Designing an antibody Fv against a Mycena hydrophobin

A protein surface that mixes aromatic rings with charged groups poses two chemical problems at once. The rings gain from being covered, whereas the charges give up their water at a cost unless a suitable partner replaces it. The site considered here, on a hydrophobin from Mycena, is such a surface, with phenylalanines set among acidic, basic and polar residues, mostly in loops and helical segments. All structures and binding outcomes here are computed predictions, not measurements.

Target sequence: MFNSKALLASTLAALVSFTVASPAKPSPDAGTTVTACTGSFGTGCLPVSVSFGVCTNLNDALSGEVTSVNVPDGLICTFFEGFGCSDAHISLQQGTYDFRFTNPFFDKQAHSLNCSPQ

Starting Fv: VH: DVQLVESGGGLVQPGGSRKLSCAASGFTFSSYRMHWVRQAPEKGLEWVAYINKDGYVKYYADTVKGRFTISRDNPKNTLFLQMTSLRSEDTAMYYCARSLENSPSYRYVMDVWGAGTTVTVSS VL: DIQLTQSPASLAVSLGQRVTISCRASESVSGELGSGLQWYQQKPGQPPKLLIYAASNLQSGVPARFSGSGSGTDFSLNIHPVEEDDIAMYFCQQGFLRPATFGGGTKLEIK

Here is the predicted structure of the unmutated complex.
Amino acid sequence: MFNSKALLASTLAALVSFTVASPAKPSPDAGTTVTACTGSFGTGCLPVSVSFGVCTNLNDALSGEVTSVNVPDGLICTFFEGFGCSDAHISLQQGTYDFRFTNPFFDKQAHSLNCSPQ
Amino acid sequence: DVQLVESGGGLVQPGGSRKLSCAASGFTFSSYRMHWVRQAPEKGLEWVAYINKDGYVKYYADTVKGRFTISRDNPKNTLFLQMTSLRSEDTAMYYCARSLENSPSYRYVMDVWGAGTTVTVSS
Amino acid sequence: DIQLTQSPASLAVSLGQRVTISCRASESVSGELGSGLQWYQQKPGQPPKLLIYAASNLQSGVPARFSGSGSGTDFSLNIHPVEEDDIAMYFCQQGFLRPATFGGGTKLEIK
């Protein structure tokens, strides 16, 4: 409880310590957007908002219907057959993938994904 | 002994309903994805339905979509197929089958099959 | 849907001969992770039994005289030497793209 980091709170000082912070960056905590499409890339595409390290279930339009994806630079995303990141999966680094050609066993199979920085 | 035993078949009238069961033994049922496959004398083998390990992901052949529901009860080691709005072309031997292990490549590789149960749809 | 066409529809051979059964898919069933093509044997009154998966992998307990080959759209099941126990129907099946589909079958008899 004392992760005293609470102490850091003591201050706005934090806001004074500017610069540096090593990885301080205002890295966007939330994460980013992965594009998932129900056809070849460019067809039936929807954005999927993901938080890093957190499982995201695909919405009704994409769940079990994804044929292609774009994984943004610097990320690795694991796509899962089950909801809640369960069952069989594949992991994809940054890039654009059309599952019919690159991972045909997984075409129209994904129901959830989990992405993290590489 | 890995074994799958189907039951619940029989004669049913067109438009009727029937629920098939498949009792699994000799393996950890909840670790395996499962299928129903049917075989009619003139049409050969037709994949009917798929269900994943926890039972929440399901796929159906277009010929049965909207009429059949696959489900599983993992604590009881049992797979089900609820069939409704039955038609004469649903007449077949119905097999339950388990997938070979956990890989996307092997989802439709069916390494163990039951002996089947026959559904006959006739007036 | 991917259609699978088997040939021949039936054949009769002498014991000890080689049998080759062909399966042709209407579109490729192979990718970087391998082929989604299986072979099953079905004897009268029995369910199908898995012989070969992913085009060329022999299932545990299946005699080595069975082998599978092929990629893309063209696949073969080979039986050599043929034994009396091999009298059965043989089916290819793809699980590369949903829905999974089966070939029409090949009946093997011994002369």

HC and LC denote the binder's heavy and light chains, each numbered sequentially rather than by an antibody convention. Every mutant is made from, and compared with, the best design so far, called the parent. The first parent is the starting Fv, which the calculation cannot place reliably on the target.

Mutant 1. HC K53V/Y59F with LC G34K is disfavored by the calculation. The HC mutations remove a positive charge and a hydroxyl from CDR-H2, while the LC mutation puts a long cation in place of a flexible glycine in CDR-L1. Neither design has a dependable binding geometry, so contacts cannot explain the difference. The starting Fv remains the parent.

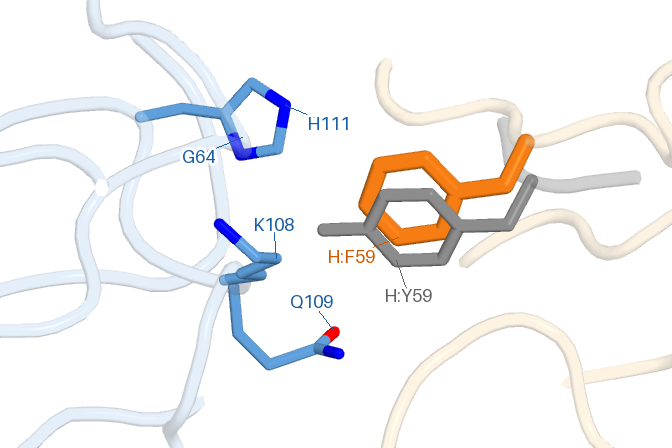
HC Y59F near target Gly64, Lys108, Gln109 and His111, with the old side chain in gray, the new one in orange and target residues in blue. The close-ups each come from a single predicted structure, whose polar contacts are dashed; some don't hold up in repeat predictions, and the text doesn't count them.

Mutant 2. LC L97R, in CDR-L3, is predicted to boost binding. The complex now takes on a well-defined arrangement, in which LC Arg97 forms a salt bridge with target Asp107. Leucine has nothing to offer a carboxylate, whereas arginine brings both opposite charge and hydrogen-bond donors, which plausibly helps fix the Fv in one orientation. This mutant becomes the parent.

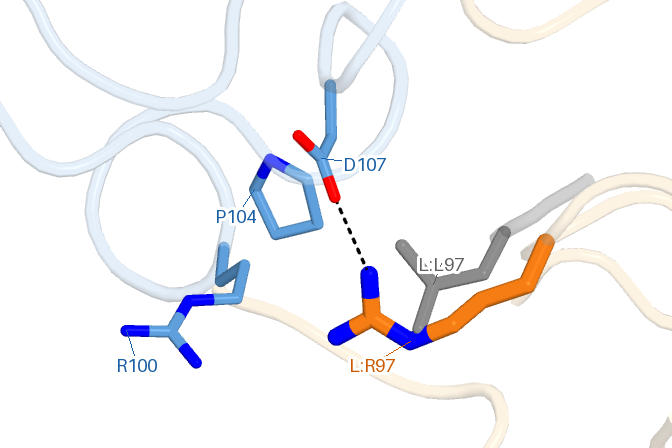
LC L97R with target Arg100, Pro104 and Asp107.

Mutant 3. HC Y50R/S103L/S105L gives a large predicted loss, and the defined arrangement disappears. In the parent, HC Tyr50 of CDR-H2 lies against target Glu81 and hydrogen-bonds to it. In CDR-H3, HC Ser103 grazes target Ala88 and HC Ser105 rests on target Phe105. Arginine might seem a natural partner for Glu81, but it differs from tyrosine in shape and arrives with two bulky leucines, so the cause cannot be singled out. The parent stays.

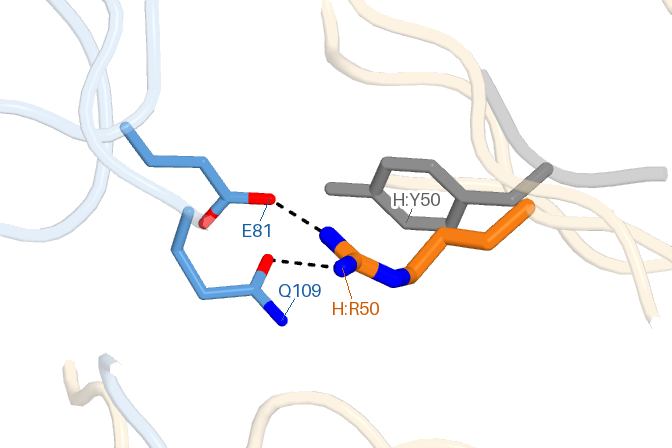
HC Y50R with target Glu81 and Gln109.

Mutant 4. HC S105I ranks about level with the parent. Isoleucine contacts target Phe105 just as serine does, while the hydrogen bond from nearby HC Arg107 to target Gln109 is lost. Extra hydrophobic surface at this position brings no evident net benefit, and serine is retained.

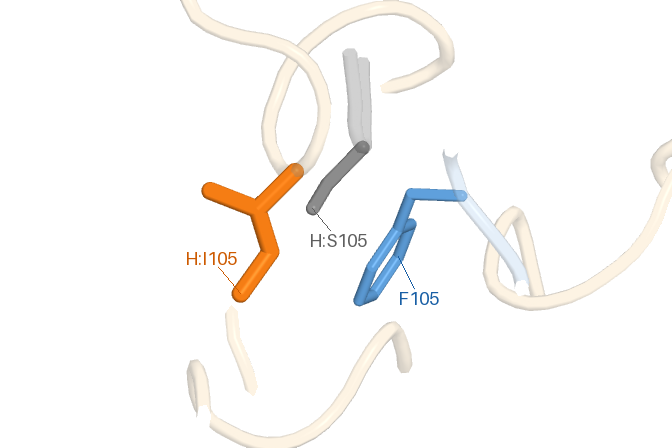
HC S105I beside target Phe105.

Mutant 5. HC Y59N/P104Y with LC G36L ranks far worse and has no reliable placement. The parent's HC Tyr59 lies across target Gln109 and His111 and hydrogen-bonds to Gln109 and the backbone of target Lys108. HC Pro104 fits against target Ala88 and Phe106, and LC Gly36, in CDR-L1, just reaches Phe105. Asparagine is probably too short to stand in for tyrosine, and losing proline may loosen CDR-H3, but the three effects cannot be separated. None of the mutations is kept.

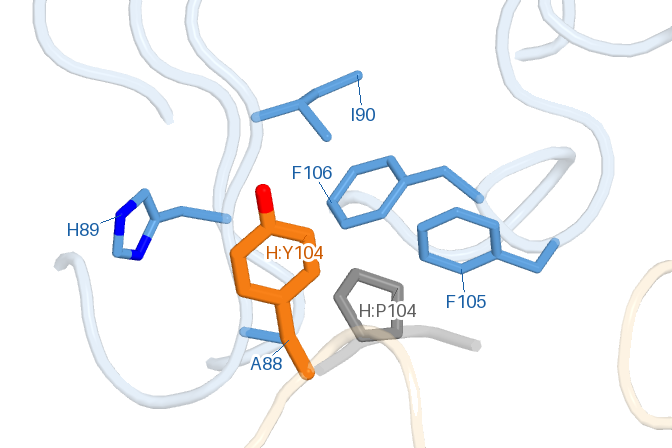
HC P104Y with target Ala88, Phe105 and Phe106 among the surrounding residues.

Mutant 6. HC S103Y/R107H with LC G36S is predicted to diminish binding, again leaving the docking uncertain. HC Ser103 and LC Gly36 make only glancing contacts in the parent. HC Arg107 of CDR-H3, however, forms a salt bridge with target Glu81 and hydrogen bonds to target Gln109 and the Phe105 backbone. Histidine is shorter and mostly neutral, which makes R107H a reasonable suspect, though it is not tested alone. The parent is unchanged.

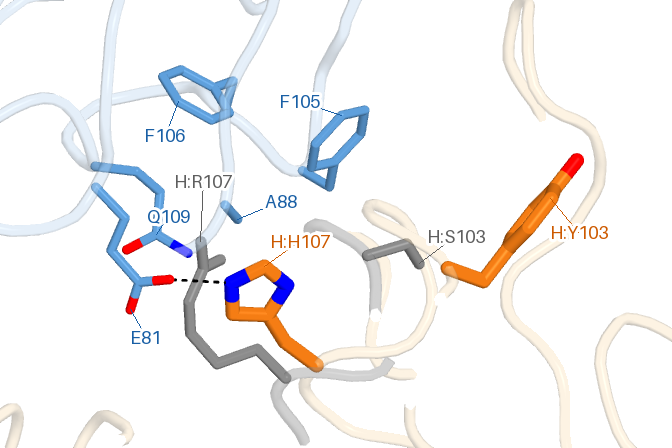
HC R107H and S103Y with target Glu81, Ala88, Phe105, Phe106 and Gln109.

Mutant 7. LC G36Y is strongly disfavored by the calculation. Glycine sits at the very edge of target Phe105, and with tyrosine in its place the Fv no longer docks convincingly. The ring may crowd this part of the interface, or CDR-L1 may depend on the backbone freedom of glycine. LC Gly36 stays.

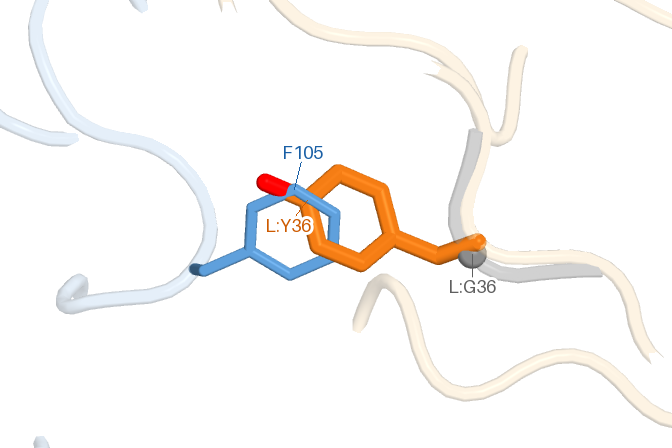
LC G36Y beside target Phe105, with the mutant laid onto the parent's pose.

Mutant 8. HC Y56R, in CDR-H2, yields a predicted gain. Both the old and the new side chain lie against target Phe83, so the contacts do not reveal why. Arginine can interact well with an aromatic face, and its charge may suit a region that includes target Glu81 and Asp87, but both ideas are inferences. The new parent carries HC Y56R and LC L97R.

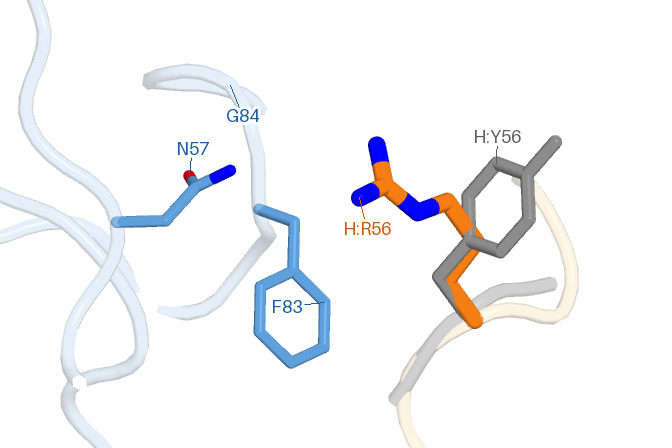
HC Y56R with target Asn57, Phe83 and Gly84.

Mutant 9. HC K53A/R56D with LC N57K ranks worse. HC Lys53 forms a salt bridge with target Asp87, which alanine scarcely reaches, although HC Arg33 now pairs with that aspartate. HC Asp56 keeps the contact with target Phe83 and hydrogen-bonds to its backbone. LC position 57, in CDR-L2, has no lasting contact in either design. Removing two cations and adding an anion beside an acidic target loop is the likeliest cost. The mutant is set aside.

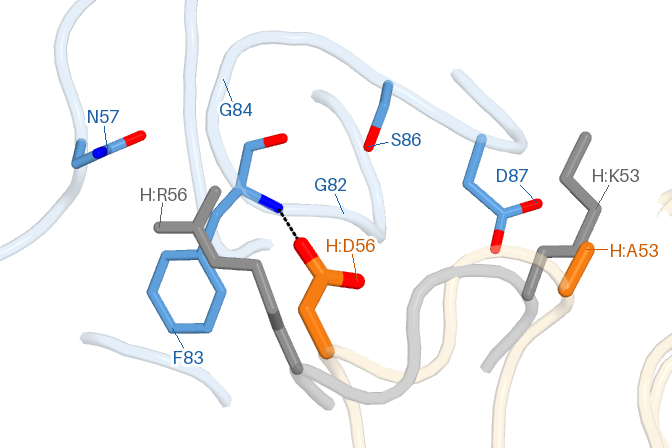
HC R56D and K53A near target Phe83, Gly84, Ser86 and Asp87.

Mutant 10. HC R107W is predicted to diminish binding greatly, and the complex loses its definition. Tryptophan is large but uncharged and has a single side-chain donor, so it is unlikely to reproduce the links from arginine to target Glu81, Gln109 and the Phe105 backbone. This single mutation suggests that the modelled interface depends heavily on HC Arg107, which is retained.

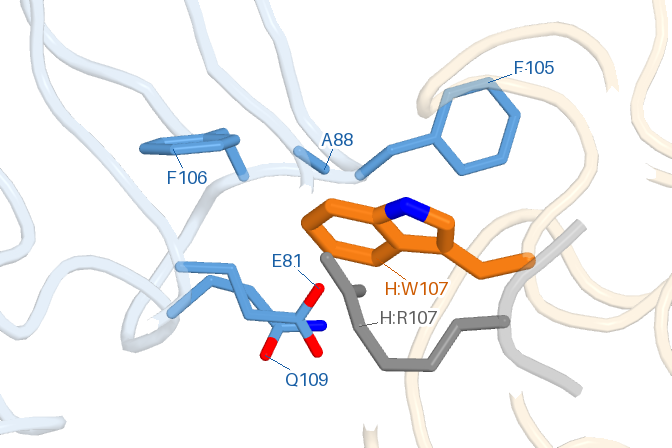
HC R107W with target Glu81, Phe105, Phe106 and Gln109.

Mutant 11. HC D54E with LC S35G/G36Y produces a predicted loss. HC Asp54 of CDR-H2 sits near the like charge of target Asp87, whereas glutamate makes no steady contact. LC position 35 loses its light touch on target Phe105, and LC Tyr36 now lies against that ring. Elsewhere, HC Arg33 gains a salt bridge to Asp87 and HC Tyr59 a bond to the target Lys108 backbone. However, HC Lys53 loses its close fit to Asp87, HC Pro104 leaves target Phe106, and LC Arg97 loses a bond to the target Arg100 backbone. Tyrosine can therefore be accommodated here, but perhaps only by shifting the interface. The parent stands.

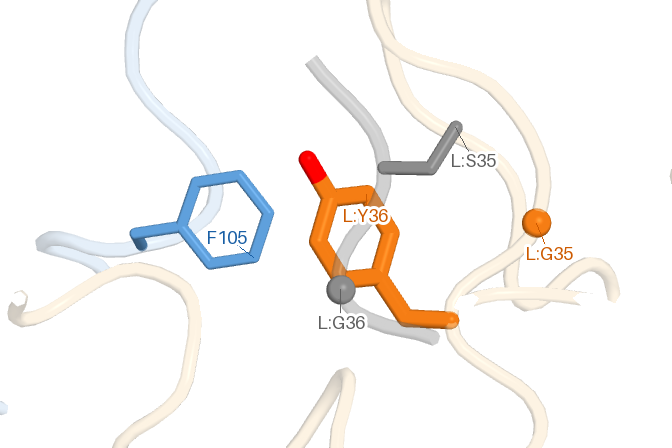
LC G36Y and S35G beside target Phe105.

Mutant 12. HC S105G with LC L33F/G36L is favored by the calculation. All three positions border target Phe105. HC Gly105 draws back from it, LC Phe33 in CDR-L1 takes over the contact made by leucine, and LC Leu36 adds a closer one. HC Arg107 also settles against this ring, and LC Glu32 against target Asn103 and Pro104. In exchange, HC Lys53 loses its salt bridge to target Asp87 and HC Pro104 its contact with target Phe106. Better enclosure of Phe105 may outweigh these losses, though no one mutation can be credited from this comparison. All three pass into the new parent.

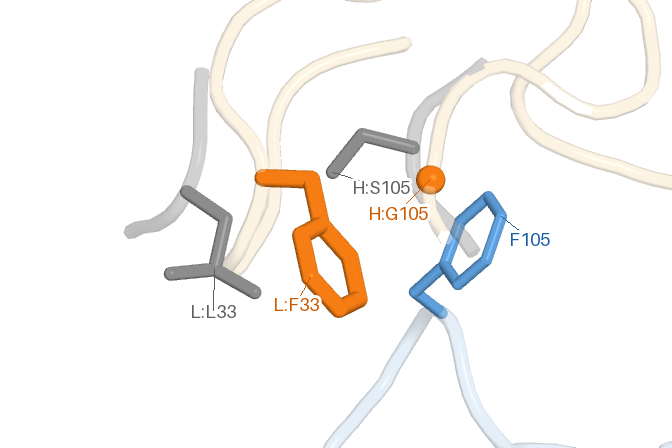
LC L33F and HC S105G around target Phe105, with the old binder laid onto the new pose.

Mutant 13. HC K53L/G105E with LC N57K is disfavored by the calculation. HC Leu53 lies closer to target Asp87 than the parent's lysine and bonds to it through the backbone. HC Glu105, like glycine, only brushes target Phe105, and LC Lys57 finds no steady partner. HC Tyr50 and Val57 gain contacts with target Glu81, but the new contacts of HC Arg107 and LC Glu32 from mutant 12 disappear. The Fv seems to trade away part of its hold on the Phe105 region. The parent is kept.

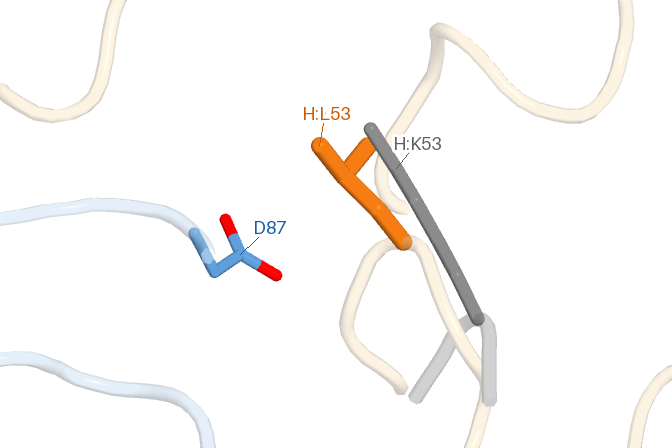
HC K53L beside target Asp87.

Mutant 14. LC L36G, a reversion, ranks better. Glycine gives up most of the contact with target Phe105, and HC Arg107 no longer lies against the ring. In return, HC Lys53 recovers its salt bridge with target Asp87 and HC Pro104 its fit against target Phe106. Leucine thus appears to be a burden that the other two mutations of mutant 12 outweigh. This mutant becomes the parent.

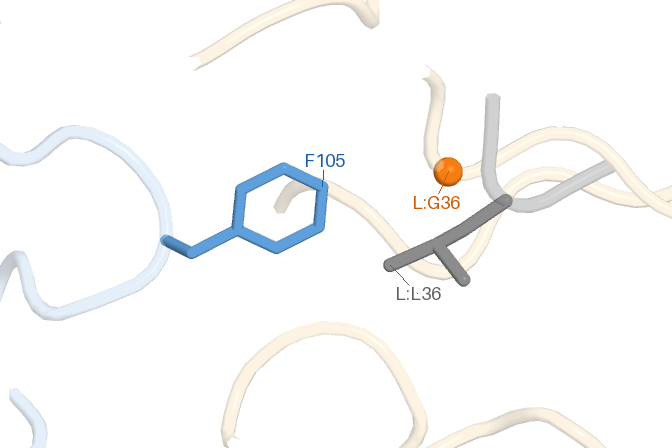
LC L36G beside target Phe105.

Mutant 15. LC F33L, also a reversion, leads to a large predicted loss. Leucine still touches target Phe105, and HC Tyr59 even gains contact with target Gln109, so the contacts alone do not account for the drop. A broad aromatic face probably matches Phe105 better than a branched aliphatic chain does. LC Phe33 is retained.

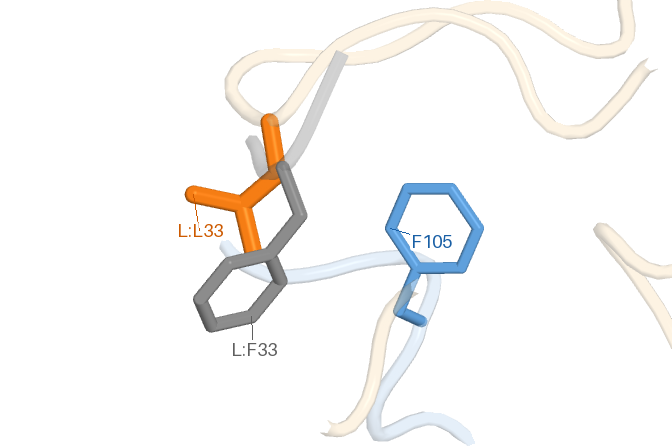
LC F33L beside target Phe105.

The best design overall is mutant 14, which carries HC Y56R/S105G and LC L33F/L97R. It ranks far better than the starting Fv, and its interface is predicted with confidence.

Final Fv: VH: DVQLVESGGGLVQPGGSRKLSCAASGFTFSSYRMHWVRQAPEKGLEWVAYINKDGRVKYYADTVKGRFTISRDNPKNTLFLQMTSLRSEDTAMYYCARSLENSPGYRYVMDVWGAGTTVTVSS VL: DIQLTQSPASLAVSLGQRVTISCRASESVSGEFGSGLQWYQQKPGQPPKLLIYAASNLQSGVPARFSGSGSGTDFSLNIHPVEEDDIAMYFCQQGFRRPATFGGGTKLEIK

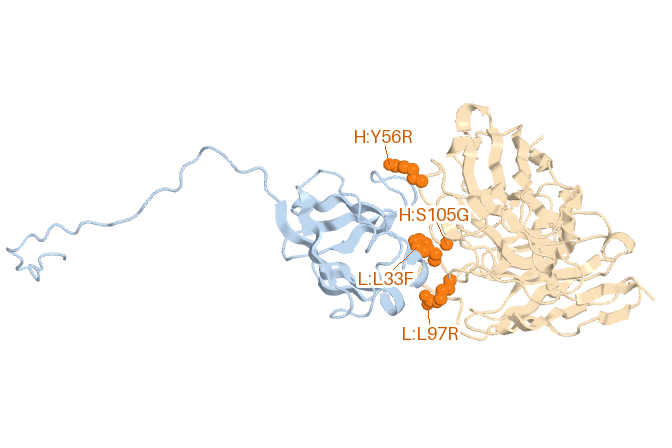
The whole final complex, with the target in pale blue, the binder in pale orange and the side chains that differ from the start as orange spheres.

The predictions favor a binder that covers this target's exposed rings and meets its carboxylates with cations. Target Phe105 is surrounded by LC Glu32, Phe33 and Phe96, with phenylalanine clearly preferred to leucine at LC 33. HC Pro104 covers target Ala88 and Phe106, while HC Arg56 and Val57 cover target Phe83. Among the charges, HC Arg107 and Arg33 pair with target Glu81, HC Lys53 with target Asp87 (helped by a hydrogen bond from HC Asn52), and LC Arg97 with target Asp107. HC Tyr59 engages target Gln109 and His111, and LC Arg98 bonds to the backbone of target Gly64 and Lys108. Single mutations support arginine at HC 56, HC 107 and LC 97, phenylalanine at LC 33 and glycine at LC 36. The other assignments rest on modelled contacts or combined mutations.

The calculations argue against replacing HC Arg107, placing bulky side chains at LC 36 and, less certainly, stripping positive charge from CDR-H2. They show no advantage for a larger hydrophobic residue at HC 105. Added contact with target Phe105 appears worthwhile only when its benefit exceeds what it costs the rest of the interface.